# Antibody Fv variants against a PadR domain protein

The target was a bacterial transcription regulator PadR N-terminal domain-containing protein.

Target sequence: MKGYLGEFEELVLLTVAGLGEEAYGASIKELIENRTNRNISIGALHSTITRLEEKGLLKSWLGEPTQERGGRRKRFFEVTHQGKISLHEVKSLRDDLWKLSKSTLSLSR

Starting Fv, numbered sequentially along each chain: VH: QVQLQESGPGLVKPSETLSLTCTVSGFSVSKYAWHWVRQAPGKGLEWLGVIFAGGITNYNTPFTSRLTISVDTSKNQFSLKLSSVTAADTAVYYCARSSKTALAHWGQGTLVTVSS VL: EIVLTQSPDFQSVTPKEKVTITCRASQSVEDNLHWYQQKPDQSPKLLIKHASTLHSGIPSRFSGSGSGTDFTLTINSLEAEDAATYYCQQGFGLKYTFGQGTKLEIK

A model of the two together, with the target as the first chain:
């Protein structure tokens, strides 16, 4: 088992899954910022993506080459099988703890 | 072979809801991103919105209060509902599929006229 | 909101000439700029994706260049069948936009 999944790491994985083939740096950043009202630097996002790739939870490939971009290629991202497993494990644990805690966490007063 | 086909009423009364369906064949609607684009007579292309593979939607700003895009996986379809229509909503409506932001697959389009 | 401005709006050209159409984005879209051809009463047809990649089945006389904010569609040795309206489209981020279109007619 790789390490545990951090909160922002989980958010990035879920965003990549939600975007499908449209998951790249700018789209991931924009979706997270719009849905969470966070300000996220592209550097913080890239650091998190790098950690997720090192953990084997996210993979990337180069987009199509562009002659006019000075040789750079756009990277697209996809959640790996292990990334999906990690997401399901976190969700299952949280669902179990919510079920056990429902009387204490009730918002009725 | 991926094919997209728009269907729905060709005439809608003002103030009512325009409702269109795009039937997808040759591939699962639960993959890729699916778009609605329209073109008023003699005018340019106007992007309305998208539903991404994971179910996330995003709409062009002028339409956020009137537009709903949804998916029916059991029928392999996605749909558009545009409420409170006026004559300005008269257009040819296209469904389309994107991959990596490019729209390579289009339906043939269906004309919807908003008239009393 | 990213606005795409095409130039020219209209061009009348002679067969076999070289034609260029420009698209300017109001902010950088990186290489997320695509070109379409639309003939009367037809659906748009993808020509160039990601600024410079020729889509499958498109004749090699079509080419695209640019990145960031300034993009060009080029038709080398124009043919009569190329009479159409041409659109650029961006898909950077979550919202897509089209340019206003360039109508190309053959003399």
């Amino acid at each position: 088992m790789k390490g545990y999944l951090g909160e922002f790491e989980e958010l990035v994985l879920l965003t990549v899954a939600g975007l499908g083939e449209e998951a790249y740096g700018a789209s991931i950043k924009e979706l997270i910022e719009n849905r969470t009202n966070r300000n996220i630097s592209i550097g913080a996002l890239h650091s998190t993506i790098t950690r997720l790739e090192e953990k084997g939870l996210l993979k990337s490939w180069l987009g199509e080459p562009t002659q006019e971009r000075g040789g750079r290629r756009k990277r697209f991202f996809e959640v790996t099988h292990q990334g999906k497993i990690s997401l399901h494990e976190v969700k299952s644990l949280r669902d179990d703890l919510w079920k056990l805690s429902k009387s204490t966490l009730s918002l009725s007063r | 072979q991926v094919q997209l086909q728009e269907s729905g009423p060709g005439l809608v009364k003002p103030s009512e809801t325009l409702s269109l369906t795009c039937t997808v064949s040759g591939f699962s609607v639960s993959k890729y991103a699916w778009h609605w684009v329209r073109q008023a007579p003699g005018k340019g292309l106007e992007w309305l919105g998208v539903i991404f593979a994971g179910g996330i939607t995003n709409y062009n700003t002028p339409f956020t209060s009137r537009l709903t895009i949804s998916v029916d996986t059991s029928k392999n379809q996605f749909s558009l509902k545009l409420s409170s229509v006026t004559a300005a909503d008269t257009a040819v409506y296209y469904c389309a599929r994107s991959s990596k932001t490019a729209l390579a697959h289009w339906g043939q389009g269906t004309l919807v006229t908003v008239s009393s | 909101e990213i606005v795409l401005t095409q130039s020219p709006d209209f061009q009348s050209v002679t067969p076999k000439e070289k034609v260029t159409i420009t698209c300017r984005a109001s902010q950088s879209v990186e290489d997320n700029l695509h070109w379409y051809q639309q003939k009367p009463d037809q659906s748009p047809k993808l020509l160039i994706k990601h600024a410079s990649t020729l889509h499958s089945g498109i004749p090699s006389r079509f080419s695209g260049s640019g990145s960031g904010t300034d993009f060009t569609l080029t038709i080398n040795s124009l043919e009569a069948e190329d009479a159409a309206t041409y659109y650029c489209q961006q898909g950077f981020g979550l919202k897509y936009t089209f340019g206003q279109g360039t109508k190309l007619e053959i003399k």

None of these antibodies was made or assayed; all structures and binding effects are predictions.

## Trial 1: VH K100W

With VH K100W, the modelled complex appeared about as stable as that of the starting parent sequence, which was retained. In CDR-H3, K100 packed against target W61 and F76. Tryptophan kept F76 and the backbone hydrogen bond to target E22 but, in a shifted pose, exchanged W61 for target R69 and K74. The large ring apparently traded contacts without net benefit.

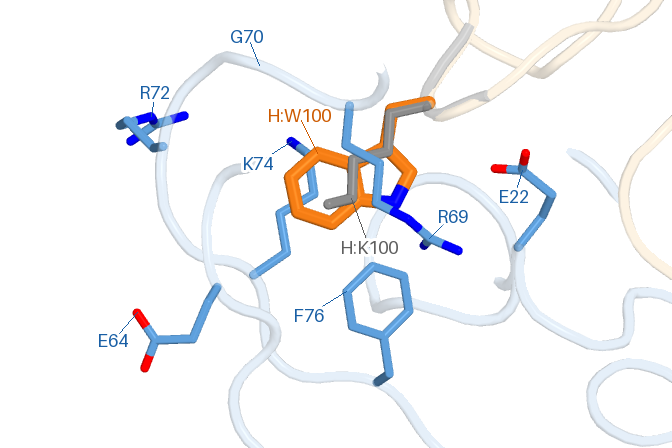
VH K100W near target E22, R69, K74 and F76, with the old binder laid onto the new pose (old side chain gray, new orange, target residues blue). Each close-up shows one of several predicted models, with close polar atoms joined by dashes; the discussion ignores those that don't recur across predictions.

## Trial 2: VL F92V

For VL F92V, predicted binding deteriorated relative to the parent sequence. The CDR-L3 phenylalanine had rested against A26 in a target helix, and the valine variant could not be placed reliably. A short, branched side chain probably could not cover the same surface.

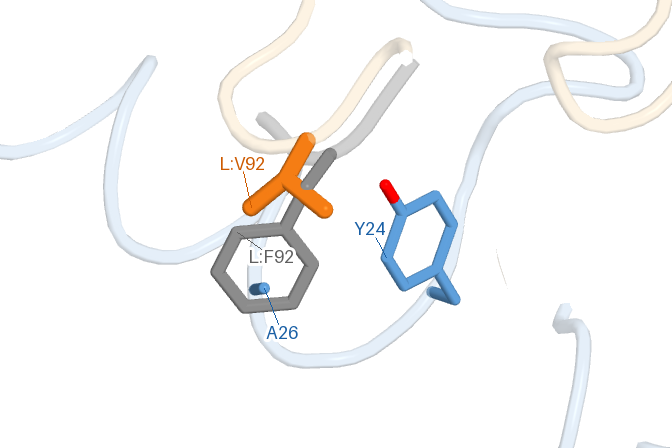
VL F92V near target Y24 and A26, with the variant laid onto the earlier design's pose.

## Trial 3: VH F52R

VH F52R underperformed the parent sequence in the predictions. F52 in CDR-H2 lay against target L19 and E22, whereas arginine yielded no dependable binding geometry. Although arginine can pair with glutamate, a ring against the nonpolar L19 seemed to matter more.

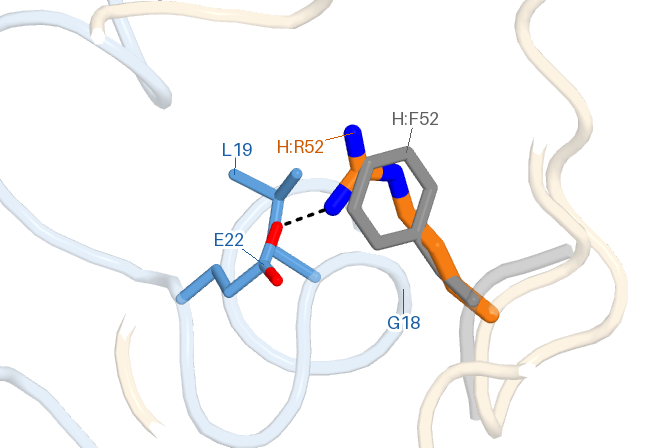
VH F52R beside target G18, L19 and E22.

## Trial 4: VH A33I

VH A33I was modelled as probably a looser binder than the parent sequence. This CDR-H1 alanine only grazed target E22, and with isoleucine the arrangement of the complex became uncertain. There may have been too little room for a branched hydrophobic group beside the glutamate.

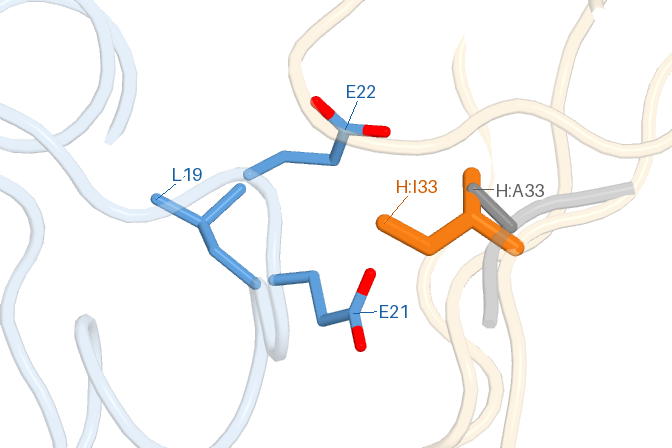
VH A33I near target L19, E21 and E22, with the variant laid onto the earlier design's pose.

## Trial 5: VH I56F

Under VH I56F, predicted affinity rose. The CDR-H2 isoleucine contacted target G18 and L31, and phenylalanine kept both while also reaching target R35. The longer, flat side chain probably covered this helical surface more fully. The mutation was carried into the parent sequence.

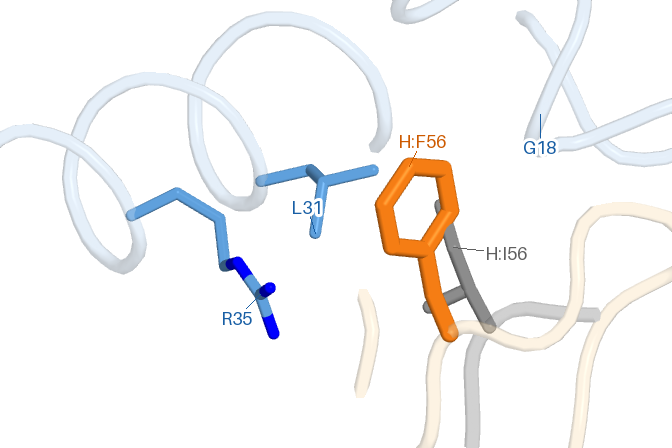
VH I56F with target G18, L31 and R35.

## Trial 6: VH K100F

With VH K100F, the computed hold on the target was essentially unchanged, and lysine was kept. In the current parent sequence, K100 touched target F76 and made a backbone hydrogen bond to target E22. Phenylalanine preserved both and added packing against target E21 and W61, while VH A53 gained a backbone hydrogen bond with target G18. The contacts did not explain why these additions brought no advantage.

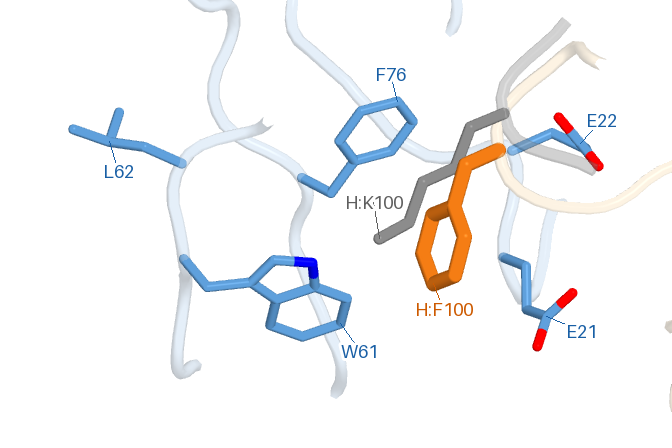
VH K100F among target E21, E22, W61 and F76.

## Trial 7: VL L94K

Carrying VL L94K, the modelled complex appeared far less stable than that of the parent sequence. L94 in CDR-L3 sat against S27, E30 and L31 of a target helix, with a backbone hydrogen bond to that glutamate. The lysine variant had no credible placement. Burying a charge against L31 probably cost more than any attraction to target E30 could repay.

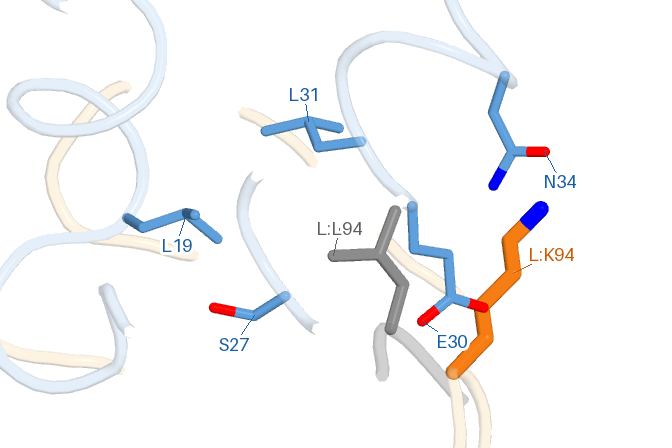
VL L94K beside target S27, E30 and L31.

## Trial 8: VH G54Y

For VH G54Y, predicted binding deteriorated sharply relative to the parent sequence. G54 in CDR-H2 shared a backbone-to-backbone hydrogen bond with target G18, and no well-defined complex emerged with tyrosine. So close an approach likely depended on glycine's small size or conformational freedom.

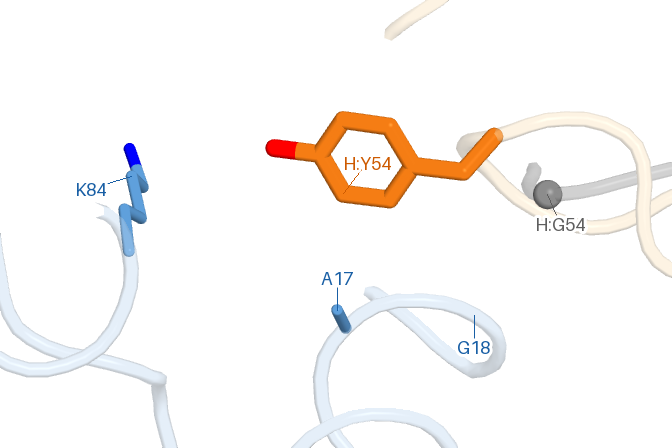
VH G54Y near target A17, G18 and K84.

## Trial 9: VL N32E

VL N32E fell short of the parent sequence in computed binding. The CDR-L1 asparagine only brushed target Y24 at this stage. Glutamate packed against target K74, and neighbouring VL E30 gained a salt bridge to that lysine. These gains may have been outweighed by the cost of placing a carboxylate near the target's aromatic Y24 and F76.

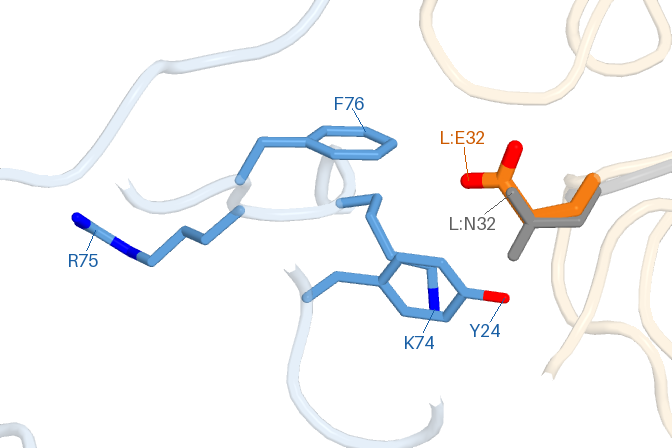
VL N32E with target Y24, K74 and F76.

## Trial 10: VL N32M

VL N32M was predicted to be probably tighter than the parent sequence. Where asparagine had skimmed target Y24, methionine packed against target Y24, K74 and F76. VL E30 formed a salt bridge with target K74, VL K49 contacted target E64, and VL T53 hydrogen-bonded to the backbone of target P65. Because the salt bridge had also appeared with N32E, the flexible nonpolar side chain was the likelier source of the gain. The mutation was carried forward.

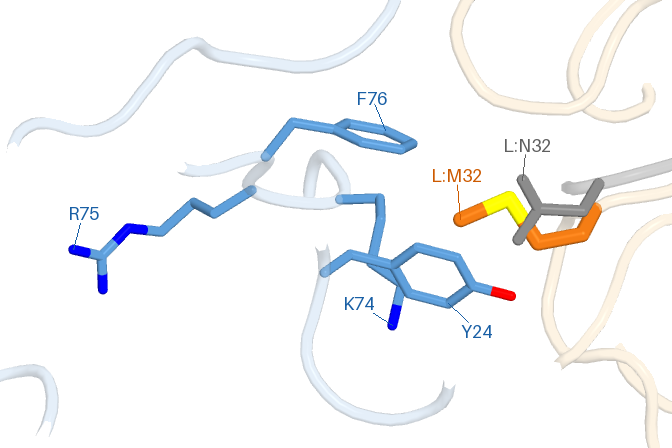
VL N32M with target Y24, K74 and F76.

## Trial 11: VL L94S

Under VL L94S, expected affinity fell. Serine kept the backbone hydrogen bond to target E30 and added one from its side chain, while VL E30 gained packing against target K74. However, leucine's packing on target S27, E30 and L31 disappeared. Together with L94K, this suggested that the helix needed a nonpolar partner here.

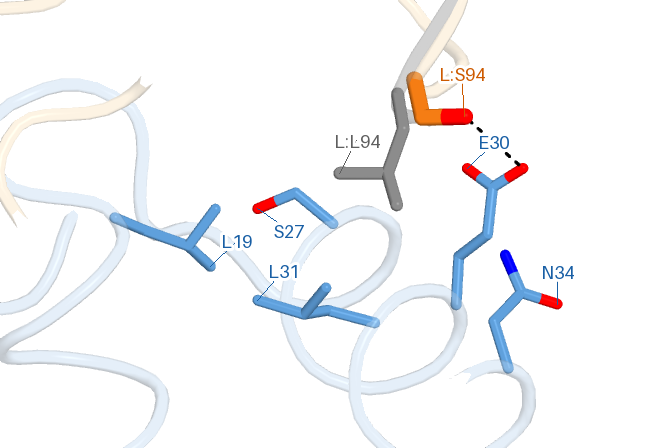
VL L94S beside target S27, E30 and L31.

## Trial 12: VL M32I

With VL M32I, the modelled grip on the target stayed about the same, and methionine remained. Isoleucine touched target K74 but not Y24 or F76, while VH K100 gained contact with target W61. Hydrophobic character thus seemed more important at this position than the exact set of contacts.

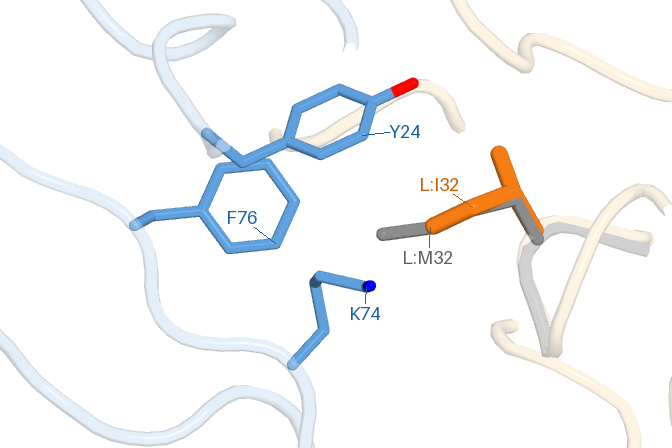
VL M32I near target Y24, K74 and F76.

## Trial 13: VL G91E

Carrying VL G91E, the predicted complex appeared much less stable than that of the parent sequence. This CDR-L3 position exchanged its backbone hydrogen bond to target Y24 for a salt bridge with target K74. VH S98 and T101 lost their hydrogen bonds to target E22, and VH F56 left target R35. New contacts from VH T57 to target R35 and VH K100 to target E21 did not compensate. Adding a side chain here apparently disturbed the seating of both chains.

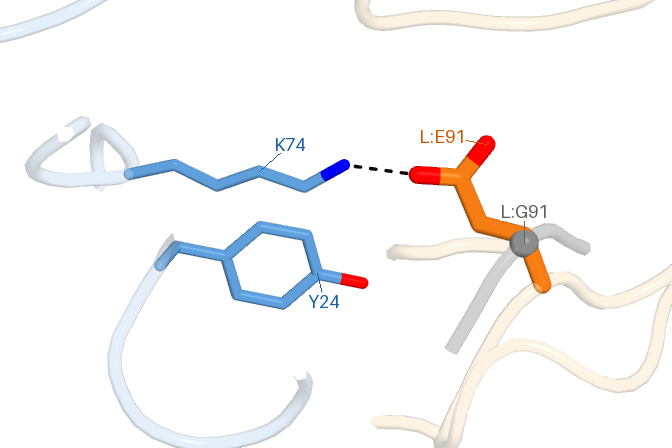
VL G91E with target Y24 and K74.

## Trial 14: VH S98F

For VH S98F, computed binding weakened relative to the parent sequence. The CDR-H3 serine hydrogen-bonded to target E22, whereas phenylalanine made only glancing contact with target E21 and E22. VH S99 and K100 also lost their hydrogen bonds to these glutamates, and at target R35 a backbone hydrogen bond from VH T57 replaced packing by VH F56. The ring probably pushed CDR-H3 off the acidic loop.

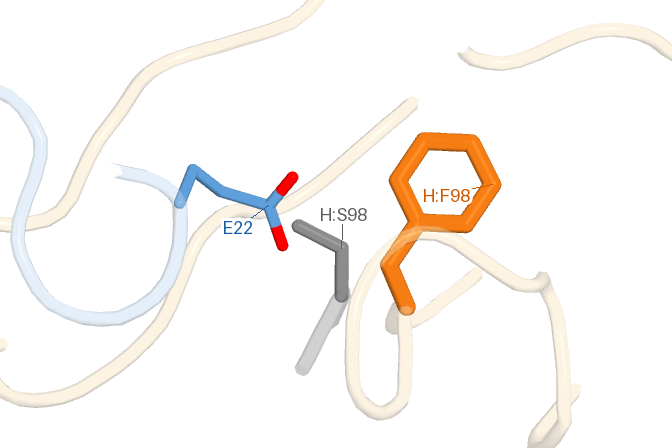
VH S98F beside target E22.

## Trial 15: VH F52Y

VH F52Y roughly matched the parent sequence in the predictions and was not adopted. Tyrosine lay against target L19 and E22 just as phenylalanine had. Set beside F52R, this suggested that the aromatic ring was the useful feature and that a hydroxyl was simply tolerated.

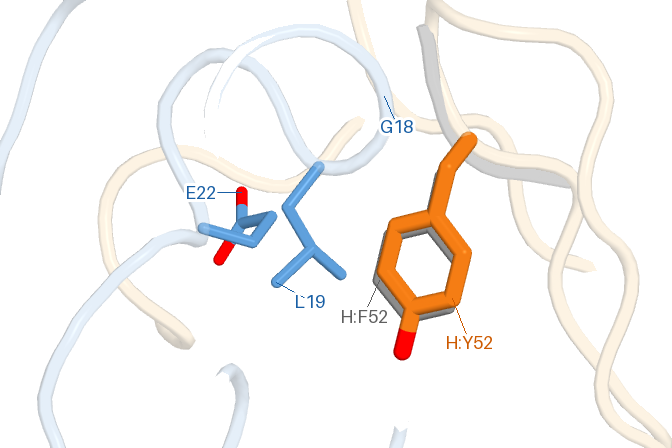
VH F52Y beside target G18, L19 and E22.

## Trial 16: VH N58T

VH N58T emerged from the modelling as probably tighter than the parent sequence. Neither residue at this CDR-H2 position made a persistent target contact, and the contacts of VL K49 with target E64 and VL T53 with target P65 were lost. The contacts did not explain the gain, although an indirect effect on loop shape was possible. The mutation joined the parent sequence.

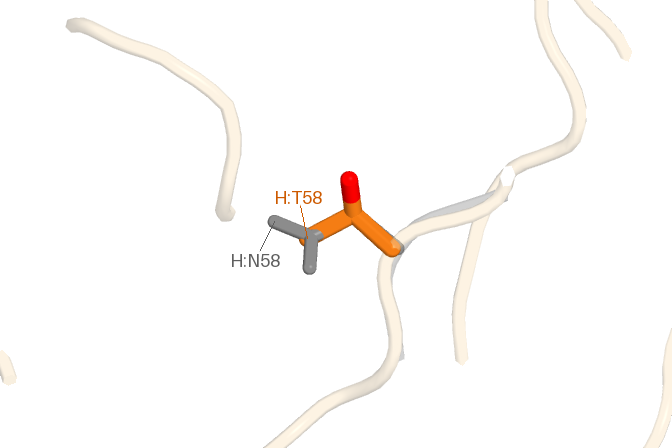
VH N58T, with no target residue close enough to be drawn.

## Trial 17: VH S98G

Under VH S98G, predicted affinity hardly moved, and serine was retained. Glycine gave up the hydrogen bond to target E22 and only lightly touched it and E21. Meanwhile, VH S99 gained a backbone hydrogen bond to target E22, and VL K49 gained packing and a salt bridge with target E64. These may have offset the loss, and the contrast with S98F suggested that small size mattered more than the hydroxyl.

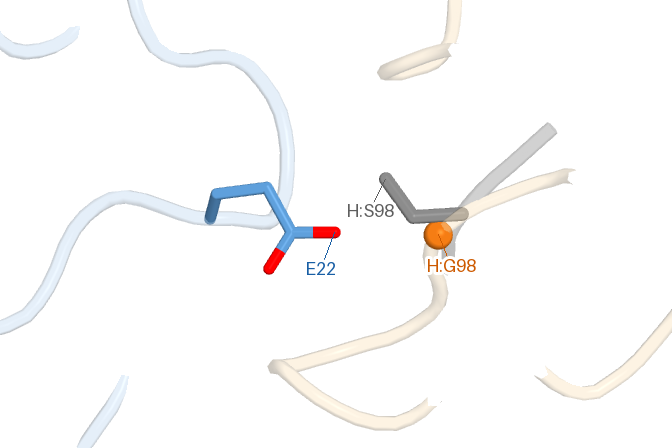
VH S98G beside target E22.

## Final design: VH I56F + VH N58T + VL N32M

The best design carried VH I56F + VH N58T + VL N32M. It was predicted to bind far better than the starting Fv, and its interface was modelled with confidence.

Final sequence: VH: QVQLQESGPGLVKPSETLSLTCTVSGFSVSKYAWHWVRQAPGKGLEWLGVIFAGGFTTYNTPFTSRLTISVDTSKNQFSLKLSSVTAADTAVYYCARSSKTALAHWGQGTLVTVSS VL: EIVLTQSPDFQSVTPKEKVTITCRASQSVEDMLHWYQQKPDQSPKLLIKHASTLHSGIPSRFSGSGSGTDFTLTINSLEAEDAATYYCQQGFGLKYTFGQGTKLEIK

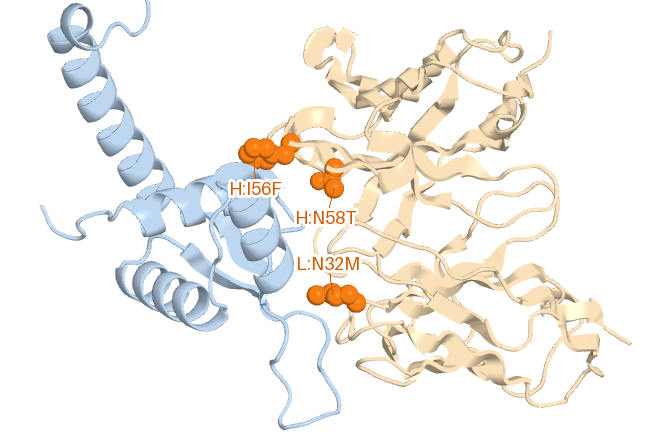
The whole final complex, with the target pale blue, the binder pale orange and the side chains that differ from the start as orange spheres.

## What the predictions favored

Against the target's helices, the predictions favored substantial nonpolar side chains: phenylalanine or tyrosine at VH 52 on target L19, phenylalanine at VH 56 across target G18, L31 and R35, phenylalanine at VL 92 on target A26, and leucine at VL 94 along target S27, E30 and L31. Beside target Y24, K74 and F76, they favored methionine or isoleucine at VL 32. Threonine was preferred to asparagine at VH 58, for no evident structural reason.

The favored designs held the target loop bearing E21, E22 and Y24 through hydrogen bonds, many involving backbone, from VH residues 98 to 101 and VL G91 and G93. Small residues suited the closest approaches: glycine at VH 54 and VL 91, alanine at VH 33, and serine or glycine at VH 98. VH 100 accepted lysine or an aromatic residue about equally.

The changes to avoid were added bulk at those small positions, a shorter side chain at VL 92 or 94, and charge at VH 52, VL 32 or VL 94. A new salt bridge or hydrogen bond did not rescue predicted binding when it came at the expense of leucine's packing on the helix or the network around target E22.